Substitutions in an antibody Fv directed at quinol monooxygenase

The target was quinol monooxygenase, or possibly one domain of it: MIIIHATFHVRQENRDLFQTESVPLITGSRMESGNIRYTLYEDPSDRNSFILVEEWKDEKAVQRHRQSAQVTAFMARADLLFDRPTAISCYSARKLPSE

The starting antibody Fv had these heavy-chain and light-chain sequences: VH: EVQLEESGGGLVTPGGSLRLSCAASGYTGTAPVMSWVRQTPEKRLEWVAFIYNLFNFISYPDTVKGRFTISRDDAKNTLYLQMSSLQSEDTAMYYCTRRYTLKKEYWGRGTTLTVSS VL: QAVVTQESALTTSPGETVTLTCRSSTGAVTELHSANWVQEKPDHLFTGLIGATNIRIAGVPVRFSGSLIGGKAALTITGAQTEDEAIYFCALKYGTTWVFGGGTKLTVL

In silico complex, binder last:
Amino acid sequence: MIIIHATFHVRQENRDLFQTESVPLITGSRMESGNIRYTLYEDPSDRNSFILVEEWKDEKAVQRHRQSAQVTAFMARADLLFDRPTAISCYSARKLPSE
Amino acid sequence: EVQLEESGGGLVTPGGSLRLSCAASGYTGTAPVMSWVRQTPEKRLEWVAFIYNLFNFISYPDTVKGRFTISRDDAKNTLYLQMSSLQSEDTAMYYCTRRYTLKKEYWGRGTTLTVSS
Amino acid sequence: QAVVTQESALTTSPGETVTLTCRSSTGAVTELHSANWVQEKPDHLFTGLIGATNIRIAGVPVRFSGSLIGGKAALTITGAQTEDEAIYFCALKYGTTWVFGGGTKLTVL
Repeated sequence: MIIIHATFHVRQENRDLFQTESVPLITGSRMESGNIRYTLYEDPSDRNSFILVEEWKDEKAVQRHRQSAQVTAFMARADLLFDRPTAISCYSARKLPSE
Repeated sequence: EVQLEESGGGLVTPGGSLRLSCAASGYTGTAPVMSWVRQTPEKRLEWVAFIYNLFNFISYPDTVKGRFTISRDDAKNTLYLQMSSLQSEDTAMYYCTRRYTLKKEYWGRGTTLTVSS
Repeated sequence: QAVVTQESALTTSPGETVTLTCRSSTGAVTELHSANWVQEKPDHLFTGLIGATNIRIAGVPVRFSGSLIGGKAALTITGAQTEDEAIYFCALKYGTTWVFGGGTKLTVL
């Protein structure tokens, strides 16, 4: 299982655009066969800070996602959205037994 | 202060291959946005390749798509451009760029590629 | 197949305000085109000035400003100085691609 965390800080004036443009990204990505989770969270202490939590079956699923139409559409506007470096973390992970 | 140094340019015959490199110094962070831009002998600027850390998103203009490959090695703070099937219209000065924020953008000094028979 | 058009040359004097423009063949330039301005000085010295239409790059003098005027991107130099004599390129974003203008040679006499 692959876990990806993408941390964003958006320009205040483009916060509504970011939230609007992220909807097709999220809905399209959740429909991909290898997607386990694809969820955007807002930081309650900084309303312009967000984390996208992605979970994928394997690396092949991740590579197909990176070439998807919804990623391409989102990236057309990404340069306008952020005022800080986007931080990306990627992990190979095993789900532990539930308790 | 970030400084960018391109290398790997030279003289190549049509159909040849070269790899350009761009080393960054003076700053240890990973740039989320990097590109290659070229200036032709006619002094026109042309965008050649773009790479974004988000999704490892890569974009090329049609003029180089399939012939050029951008890549990066973040551990070495180095950006690469692998070029193949070079043609005379690829003759240019090639610059690398890095954008760390909306307010922090850097250009290298360029490396010259000449494609001539 | 967008074409980005700039004045080929402009002349100004020290202390004067000059505005360079950047036009798109596809229609009005908007914030979505994310206009970038770059200065070229001898010998092949490129410096980013403005990104995202109006964001001044760190270290760029405050006399440089970016805006949208009359459906064009604009670079305004308020109180031009002799060292501002250079070639100025704009670039506009179309989706995930960038197109440069032909450059404006600014002469300061």

The site combined a helical stretch of the target, including V71, T72, M75, A76 and D79, with a neighbouring loop running from F82 to T86. At the outset, heavy-chain CDR-H2 gathered Y52, L54, F55 and F57 around target M75. Heavy-chain P32, N53, T101 and L102 met the loop, while light-chain K93 formed a salt bridge with target D79. Numbering is sequential along each chain and follows no antibody scheme. All structures and binding effects here were computed, and experiments would be needed to confirm them.

With heavy-chain T30S in place, the first candidate was predicted to match the starting design. Neither threonine nor serine held a steady target contact from this CDR-H1 position, so the methyl group was probably dispensable. Heavy-chain L54 picked up target F82 and heavy-chain F55 let go of target H65. The starting design remained the incumbent.

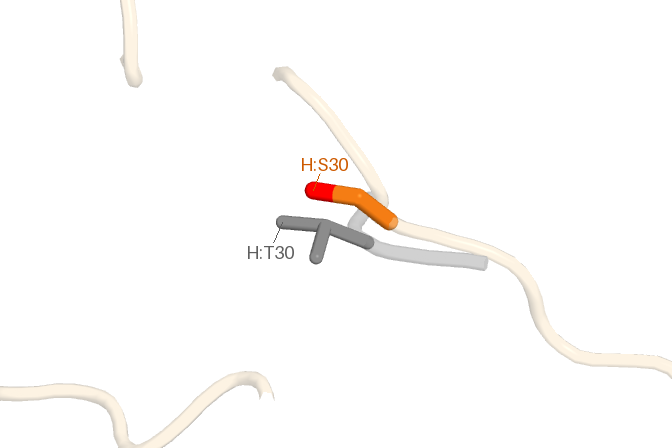
Heavy-chain T30S, with the old side chain gray and the new one orange; target residues, blue in these close-ups, are too distant to appear here. Dashes in these pictures mark polar contacts in a single prediction; the text goes by what most predictions agree on, which may be fewer bonds.

When heavy-chain F57Y+Y100A+L102P with light-chain S34D was set against the incumbent, the predicted advantage lay heavily with the incumbent. No reliable pose emerged. Heavy-chain F57 had rested on target V71, T72 and M75, and L102 on target R11 and D83, while the other two positions only grazed the site. Proline might have distorted CDR-H3, or aspartate might have been repelled by target D79, but the causes could not be separated.

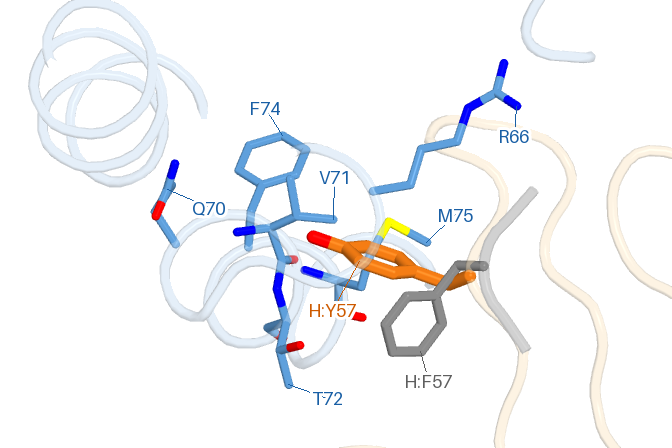
Heavy-chain F57Y, laid onto the earlier pose, near target V71, T72 and M75.

Incorporating heavy-chain T30N+P32L+V33H was predicted to boost affinity. Where threonine had made no steady contact, N30 hydrogen-bonded to the backbone of target T86. L32 kept the proline's contact with target P85 and extended it to R84, and H33 just reached target D79. Heavy-chain Y52 also gained packing against target A78 and a hydrogen bond to D79, while heavy-chain N53 added a bond to T86. A closer fit to both loop and helix seemed the likely benefit, though no substitution could be credited alone. This became the incumbent.

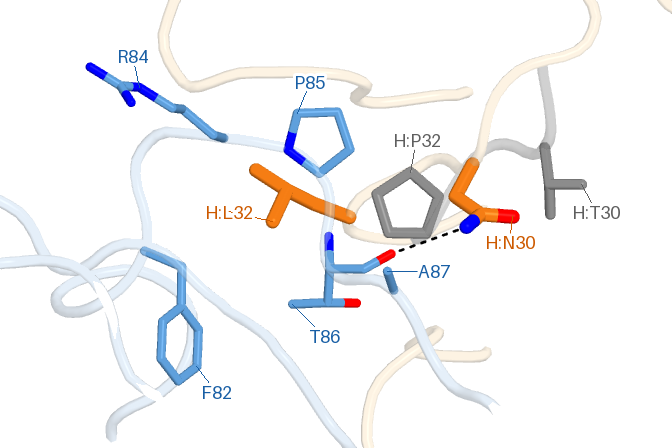
Heavy-chain P32L and T30N beside target R84, P85 and T86.

Carrying heavy-chain Y52G+F55M and light-chain L32Q, the next candidate was predicted to fall far short of the incumbent. Its pose was uncertain. Heavy-chain Y52 had spanned target M75, A78 and D79, and F55 had nestled among target L25, L52, V71, F74 and M75. Light-chain L32 had leaned on target R77. Removing both rings plausibly stripped out much of the hydrophobic core.

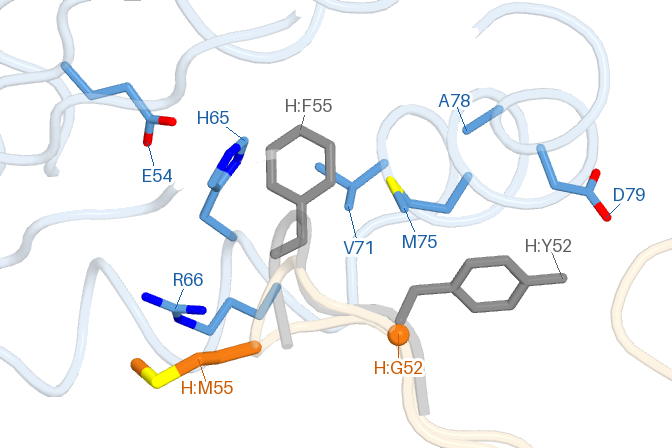
Heavy-chain F55M and Y52G with target V71, M75, A78 and D79.

For heavy-chain F57W+Y100H with light-chain L32F+S34Y, the computed comparison strongly favored the incumbent. Again the model could not place the antibody with confidence. Tryptophan may have been too large for the spot heavy-chain F57 filled on the helix, and tyrosine too large for light-chain position 34 beside target D79, but this combination gave no verdict on any one substitution.

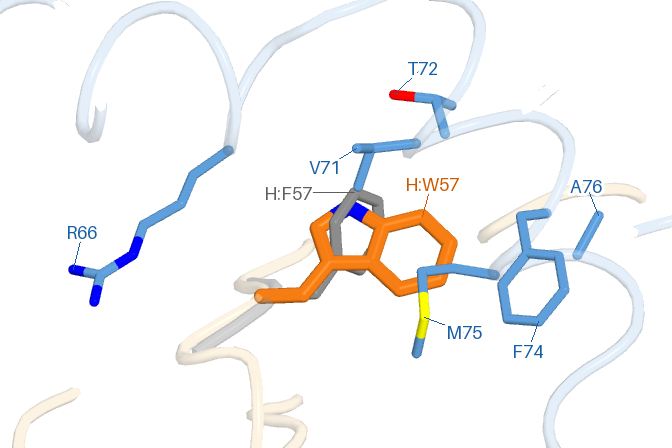
Heavy-chain F57W, superimposed on the earlier pose, beside target V71, T72 and M75.

Introducing heavy-chain L102F was expected to reduce affinity. Leucine had lain against target R11 and D83. The phenylalanine kept R11 but traded D83 for D79, L80 and F82, while heavy-chain Y52 lost its hydrogen bond to D79 and heavy-chain T101 came off target P85. The larger ring apparently found new surface at its neighbours' expense.

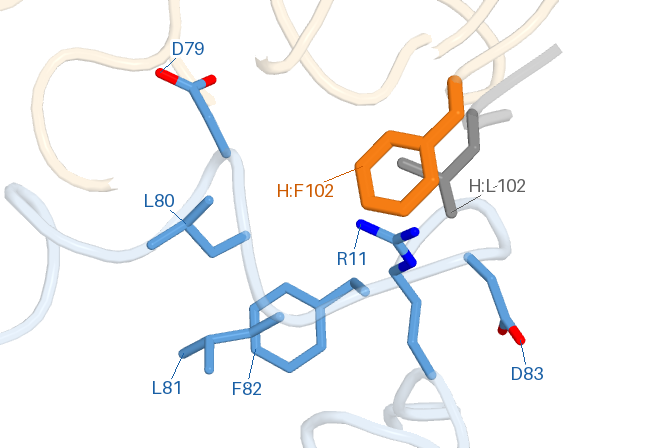
Heavy-chain L102F among target R11, D79, L80, F82 and D83.

With heavy-chain N30S+N53Q+F55Y and light-chain E31T, the binder was predicted to underperform the incumbent badly. Heavy-chain S30 lost the bond to the target T86 backbone, and Q53 retained only the backbone bond of those asparagine had made to T86. Y55 hydrogen-bonded to target Y38 but gave up target L25, L52 and F74, suggesting that the hydroxyl drew the ring out of its hydrophobic seat. The heavy-chain Y52 bond to target D79 and T101 contact with target P85 also went. Light-chain position 31 skimmed target L80 either way.

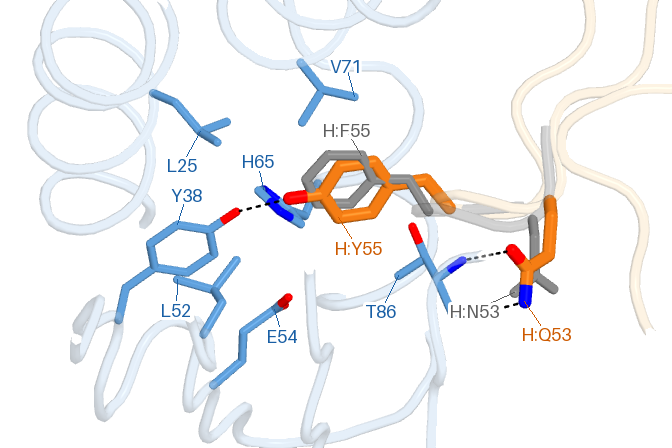
Heavy-chain F55Y and N53Q with target L25, Y38, L52 and T86.

Heavy-chain F57M, compared with the incumbent, left the incumbent far ahead in predicted binding. Methionine still touched target V71 and M75 but missed T72. Heavy-chain Y52 and light-chain K93 and W98 each lost an interaction with target D79, which a new hydrogen bond from light-chain S34 did not appear to offset. Since this substitution came alone, it argued that the flat, rigid ring helped seat the wider interface in a way a flexible side chain could not.

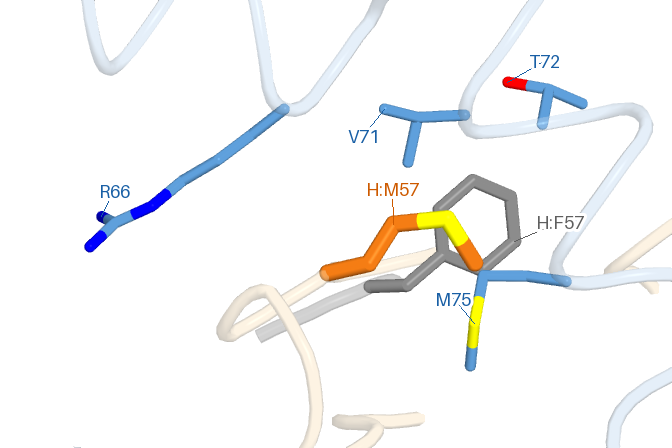
Heavy-chain F57M against target V71, T72 and M75.

Adding heavy-chain N53Q+F55Y with light-chain E31S was predicted to cut affinity sharply. Y55 again bonded to target Y38 and abandoned L25, L52 and F74, and Q53 again held target T86 less fully. Heavy-chain N30, though unchanged, lost its bond to the T86 backbone, and T101 slipped off target P85. Light-chain S31 remained peripheral. The repetition pointed to the shared heavy-chain pair without showing which member cost more.

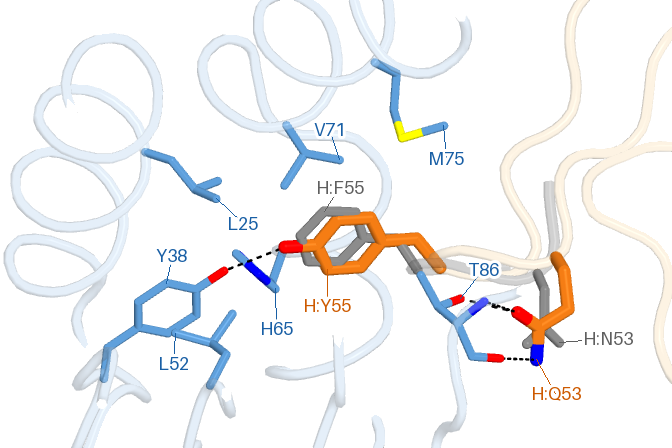
Heavy-chain F55Y and N53Q near target Y38, V71, M75 and T86.

With heavy-chain N53F+Y100F+T101Y in place, the candidate appeared in the model to bind less well than the incumbent. F53 exchanged the hydrogen bonds to target T86 for packing on I88, and F100 made no steady contact. Y101 took over bonding to T86 while covering target R84 and P85, but heavy-chain L102 left target D83, and light-chain K93 and W98 lost packing on target A76 and D79, respectively. Holding T86 from CDR-H3 may have shifted the rest of the antibody.

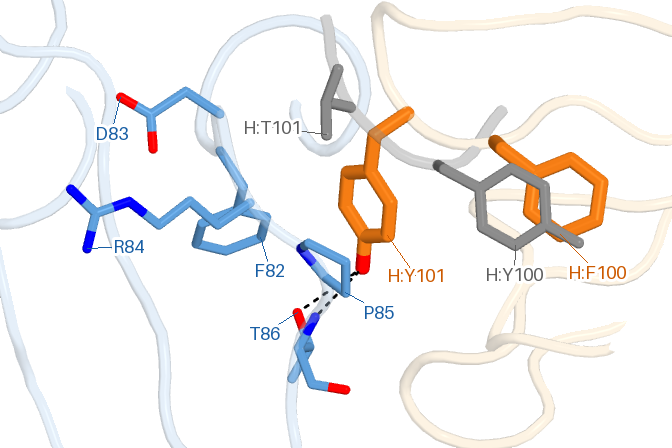
Heavy-chain T101Y and Y100F along target R84, P85 and T86.

Weighing heavy-chain Y52W+L54F+Y100M against the incumbent, the prediction favored the incumbent. W52 covered target M75, A78 and D79 without the tyrosine's hydrogen bond. F54 added target A6, F8 and F74 and a backbone bond to T86, while M100 stayed marginal. Heavy-chain N30, however, lost its own bond to T86. The extra hydrophobic contact seemingly did not repay the lost polar interactions.

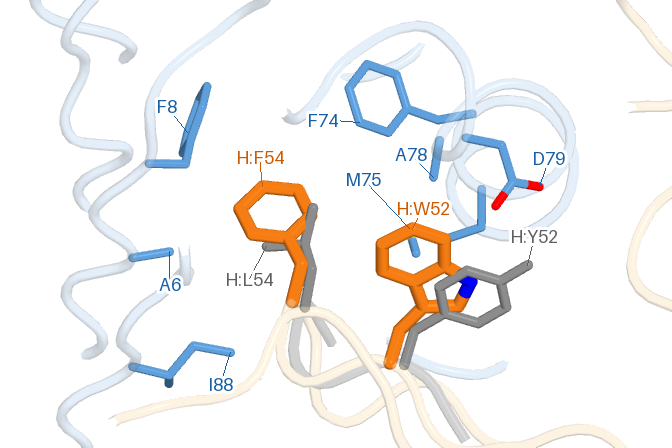
Heavy-chain L54F and Y52W with target A6, F8, F74, M75 and D79.

Incorporating light-chain S34A was predicted to raise affinity. Serine had only brushed target D79, and alanine lightly touched D79 and L80, while heavy-chain Y52 gained packing against D79. Removing the hydroxyl may have let the aspartate settle among its other partners, although such small contact changes explained the gain only partly. This candidate became the incumbent.

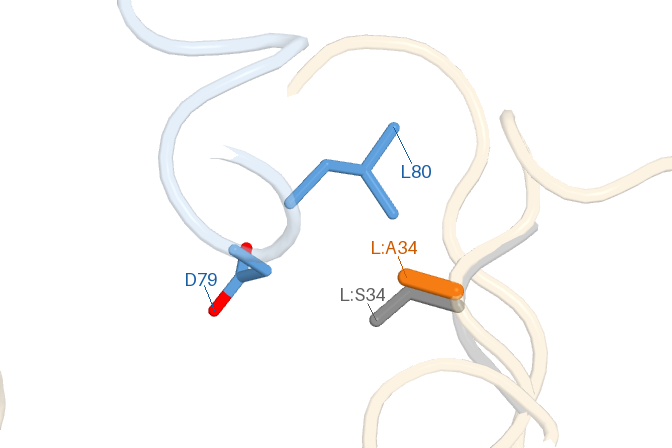
Light-chain S34A next to target D79 and L80.

Bearing heavy-chain N53L+F57V and light-chain T96R, the binder was predicted to trail the incumbent by a wide margin. No dependable pose was found. Leucine could not supply the side-chain hydrogen bonding of heavy-chain N53 at target T86, valine removed the ring from the helix, and a long cationic side chain replaced the compact threonine against target T72 and A76. Any of these could have contributed.

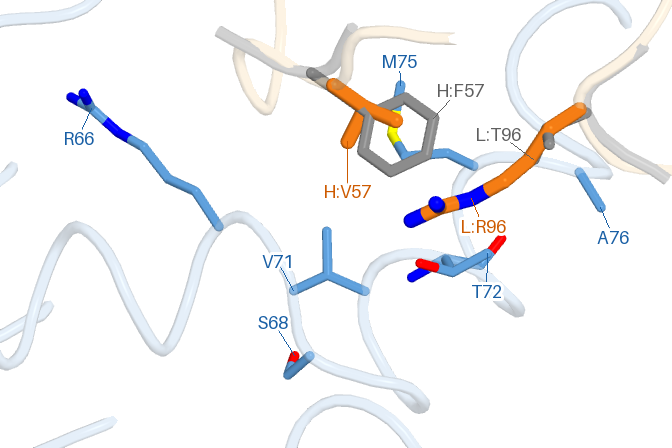
Light-chain T96R and heavy-chain F57V, overlaid on the earlier pose, near target V71, T72, M75 and A76.

Between heavy-chain N53H with light-chain A34M+A52W+K93N and the incumbent, the computed advantage went overwhelmingly to the incumbent. The pose was again unresolved. Light-chain K93 had supplied the salt bridge to target D79 and a hydrogen bond to the M75 backbone, and asparagine was both shorter and uncharged. Two alanines near target D79 and L80 also became bulky, and the heavy-chain asparagine at target T86 was gone, so blame could not be apportioned.

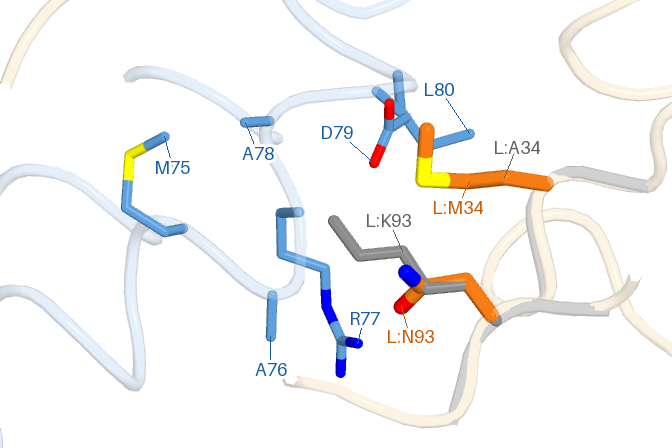
Light-chain K93N and A34M, placed on the earlier pose, around target M75, A76, D79 and L80.

Making heavy-chain Y52N was expected to lower affinity greatly. Asparagine kept contact with target M75 but reached neither A78 nor D79. Heavy-chain H33 also lost a hydrogen bond it had by then formed to D79, and light-chain W98 lost its packing there. Tyrosine evidently offered the right length, laying a ring on the helix while delivering a hydroxyl to the aspartate.

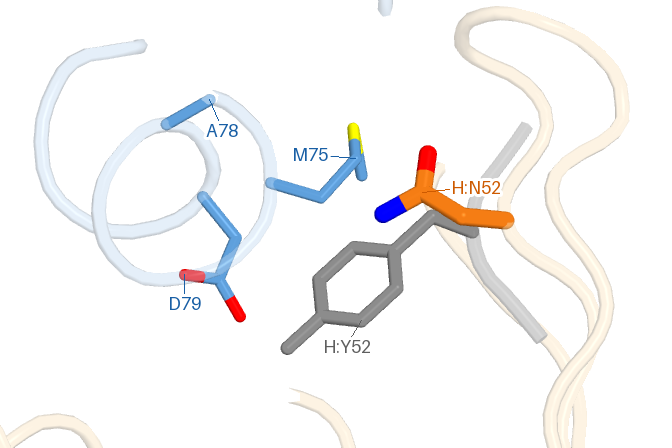
Heavy-chain Y52N facing target M75, A78 and D79.

With heavy-chain G29A and light-chain L32F+I57L+T97H in place, the candidate was predicted to outbind the incumbent. Light-chain F32 kept the leucine's contact with target R77 and added L17 and L80, a hydrophobic patch suited to a ring. The other three positions had no steady target contact before or after, and heavy-chain L102 gained a backbone-to-backbone hydrogen bond with target D83. F32 was the most visible explanation, but it was never tested alone and had earlier appeared in a combination that fared poorly. All four substitutions were kept.

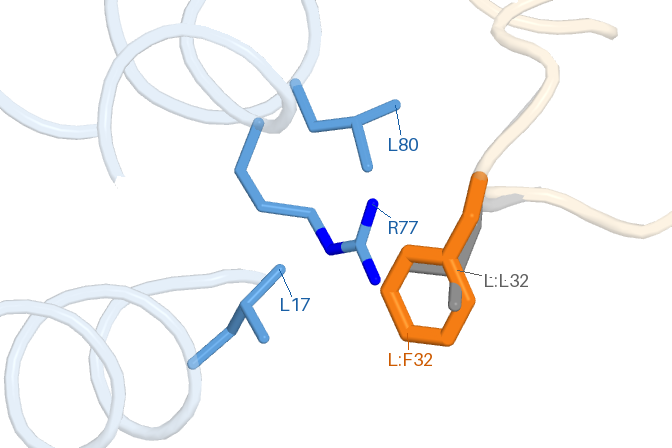
Light-chain L32F against target L17, R77 and L80.

That candidate was the best overall, with a confidently modelled interface and far better predicted binding than the start. It carried heavy-chain G29A+T30N+P32L+V33H and light-chain L32F+S34A+I57L+T97H.

Its sequences were: VH: EVQLEESGGGLVTPGGSLRLSCAASGYTANALHMSWVRQTPEKRLEWVAFIYNLFNFISYPDTVKGRFTISRDDAKNTLYLQMSSLQSEDTAMYYCTRRYTLKKEYWGRGTTLTVSS VL: QAVVTQESALTTSPGETVTLTCRSSTGAVTEFHAANWVQEKPDHLFTGLIGATNIRLAGVPVRFSGSLIGGKAALTITGAQTEDEAIYFCALKYGTHWVFGGGTKLTVL

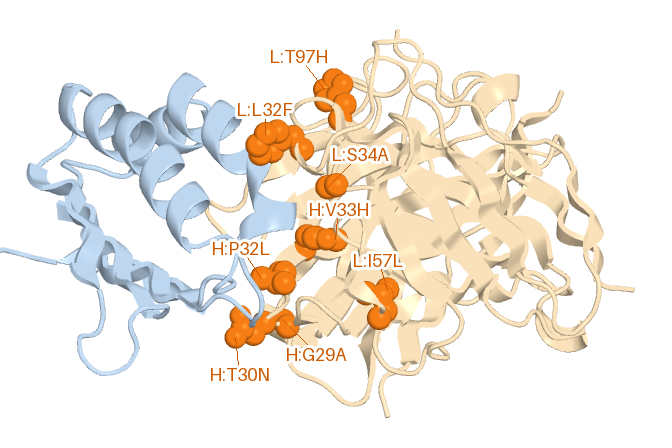
The final complex, with the target pale blue, the binder pale orange and side chains that differ from the start as orange spheres.

The predictions favored a hydrophobic CDR-H2 centred on target M75, with leucine at heavy-chain 54, phenylalanine at 55 reaching target L25, L52 and F74, and phenylalanine at 57 lying over V71 and T72. Target D79 was best served by heavy-chain Y52 and light-chain K93, with W98 alongside and a small nonpolar residue at light-chain 34. Along the target loop, they favored asparagines at heavy-chain 30 and 53 for hydrogen bonds to T86, and leucines at heavy-chain 32 and 102 for packing. A ring at light-chain 32 appeared to suit target L17, R77 and L80.

The clearest things to avoid were losing the ring at heavy-chain 52 or 57 and enlarging heavy-chain 102 to phenylalanine. Combinations that added a hydroxyl at heavy-chain 55, replaced heavy-chain N53 or crowded light-chain 34 were also disfavored. New contacts tended to improve predicted binding only when the existing hold on target M75, D79 and T86 survived.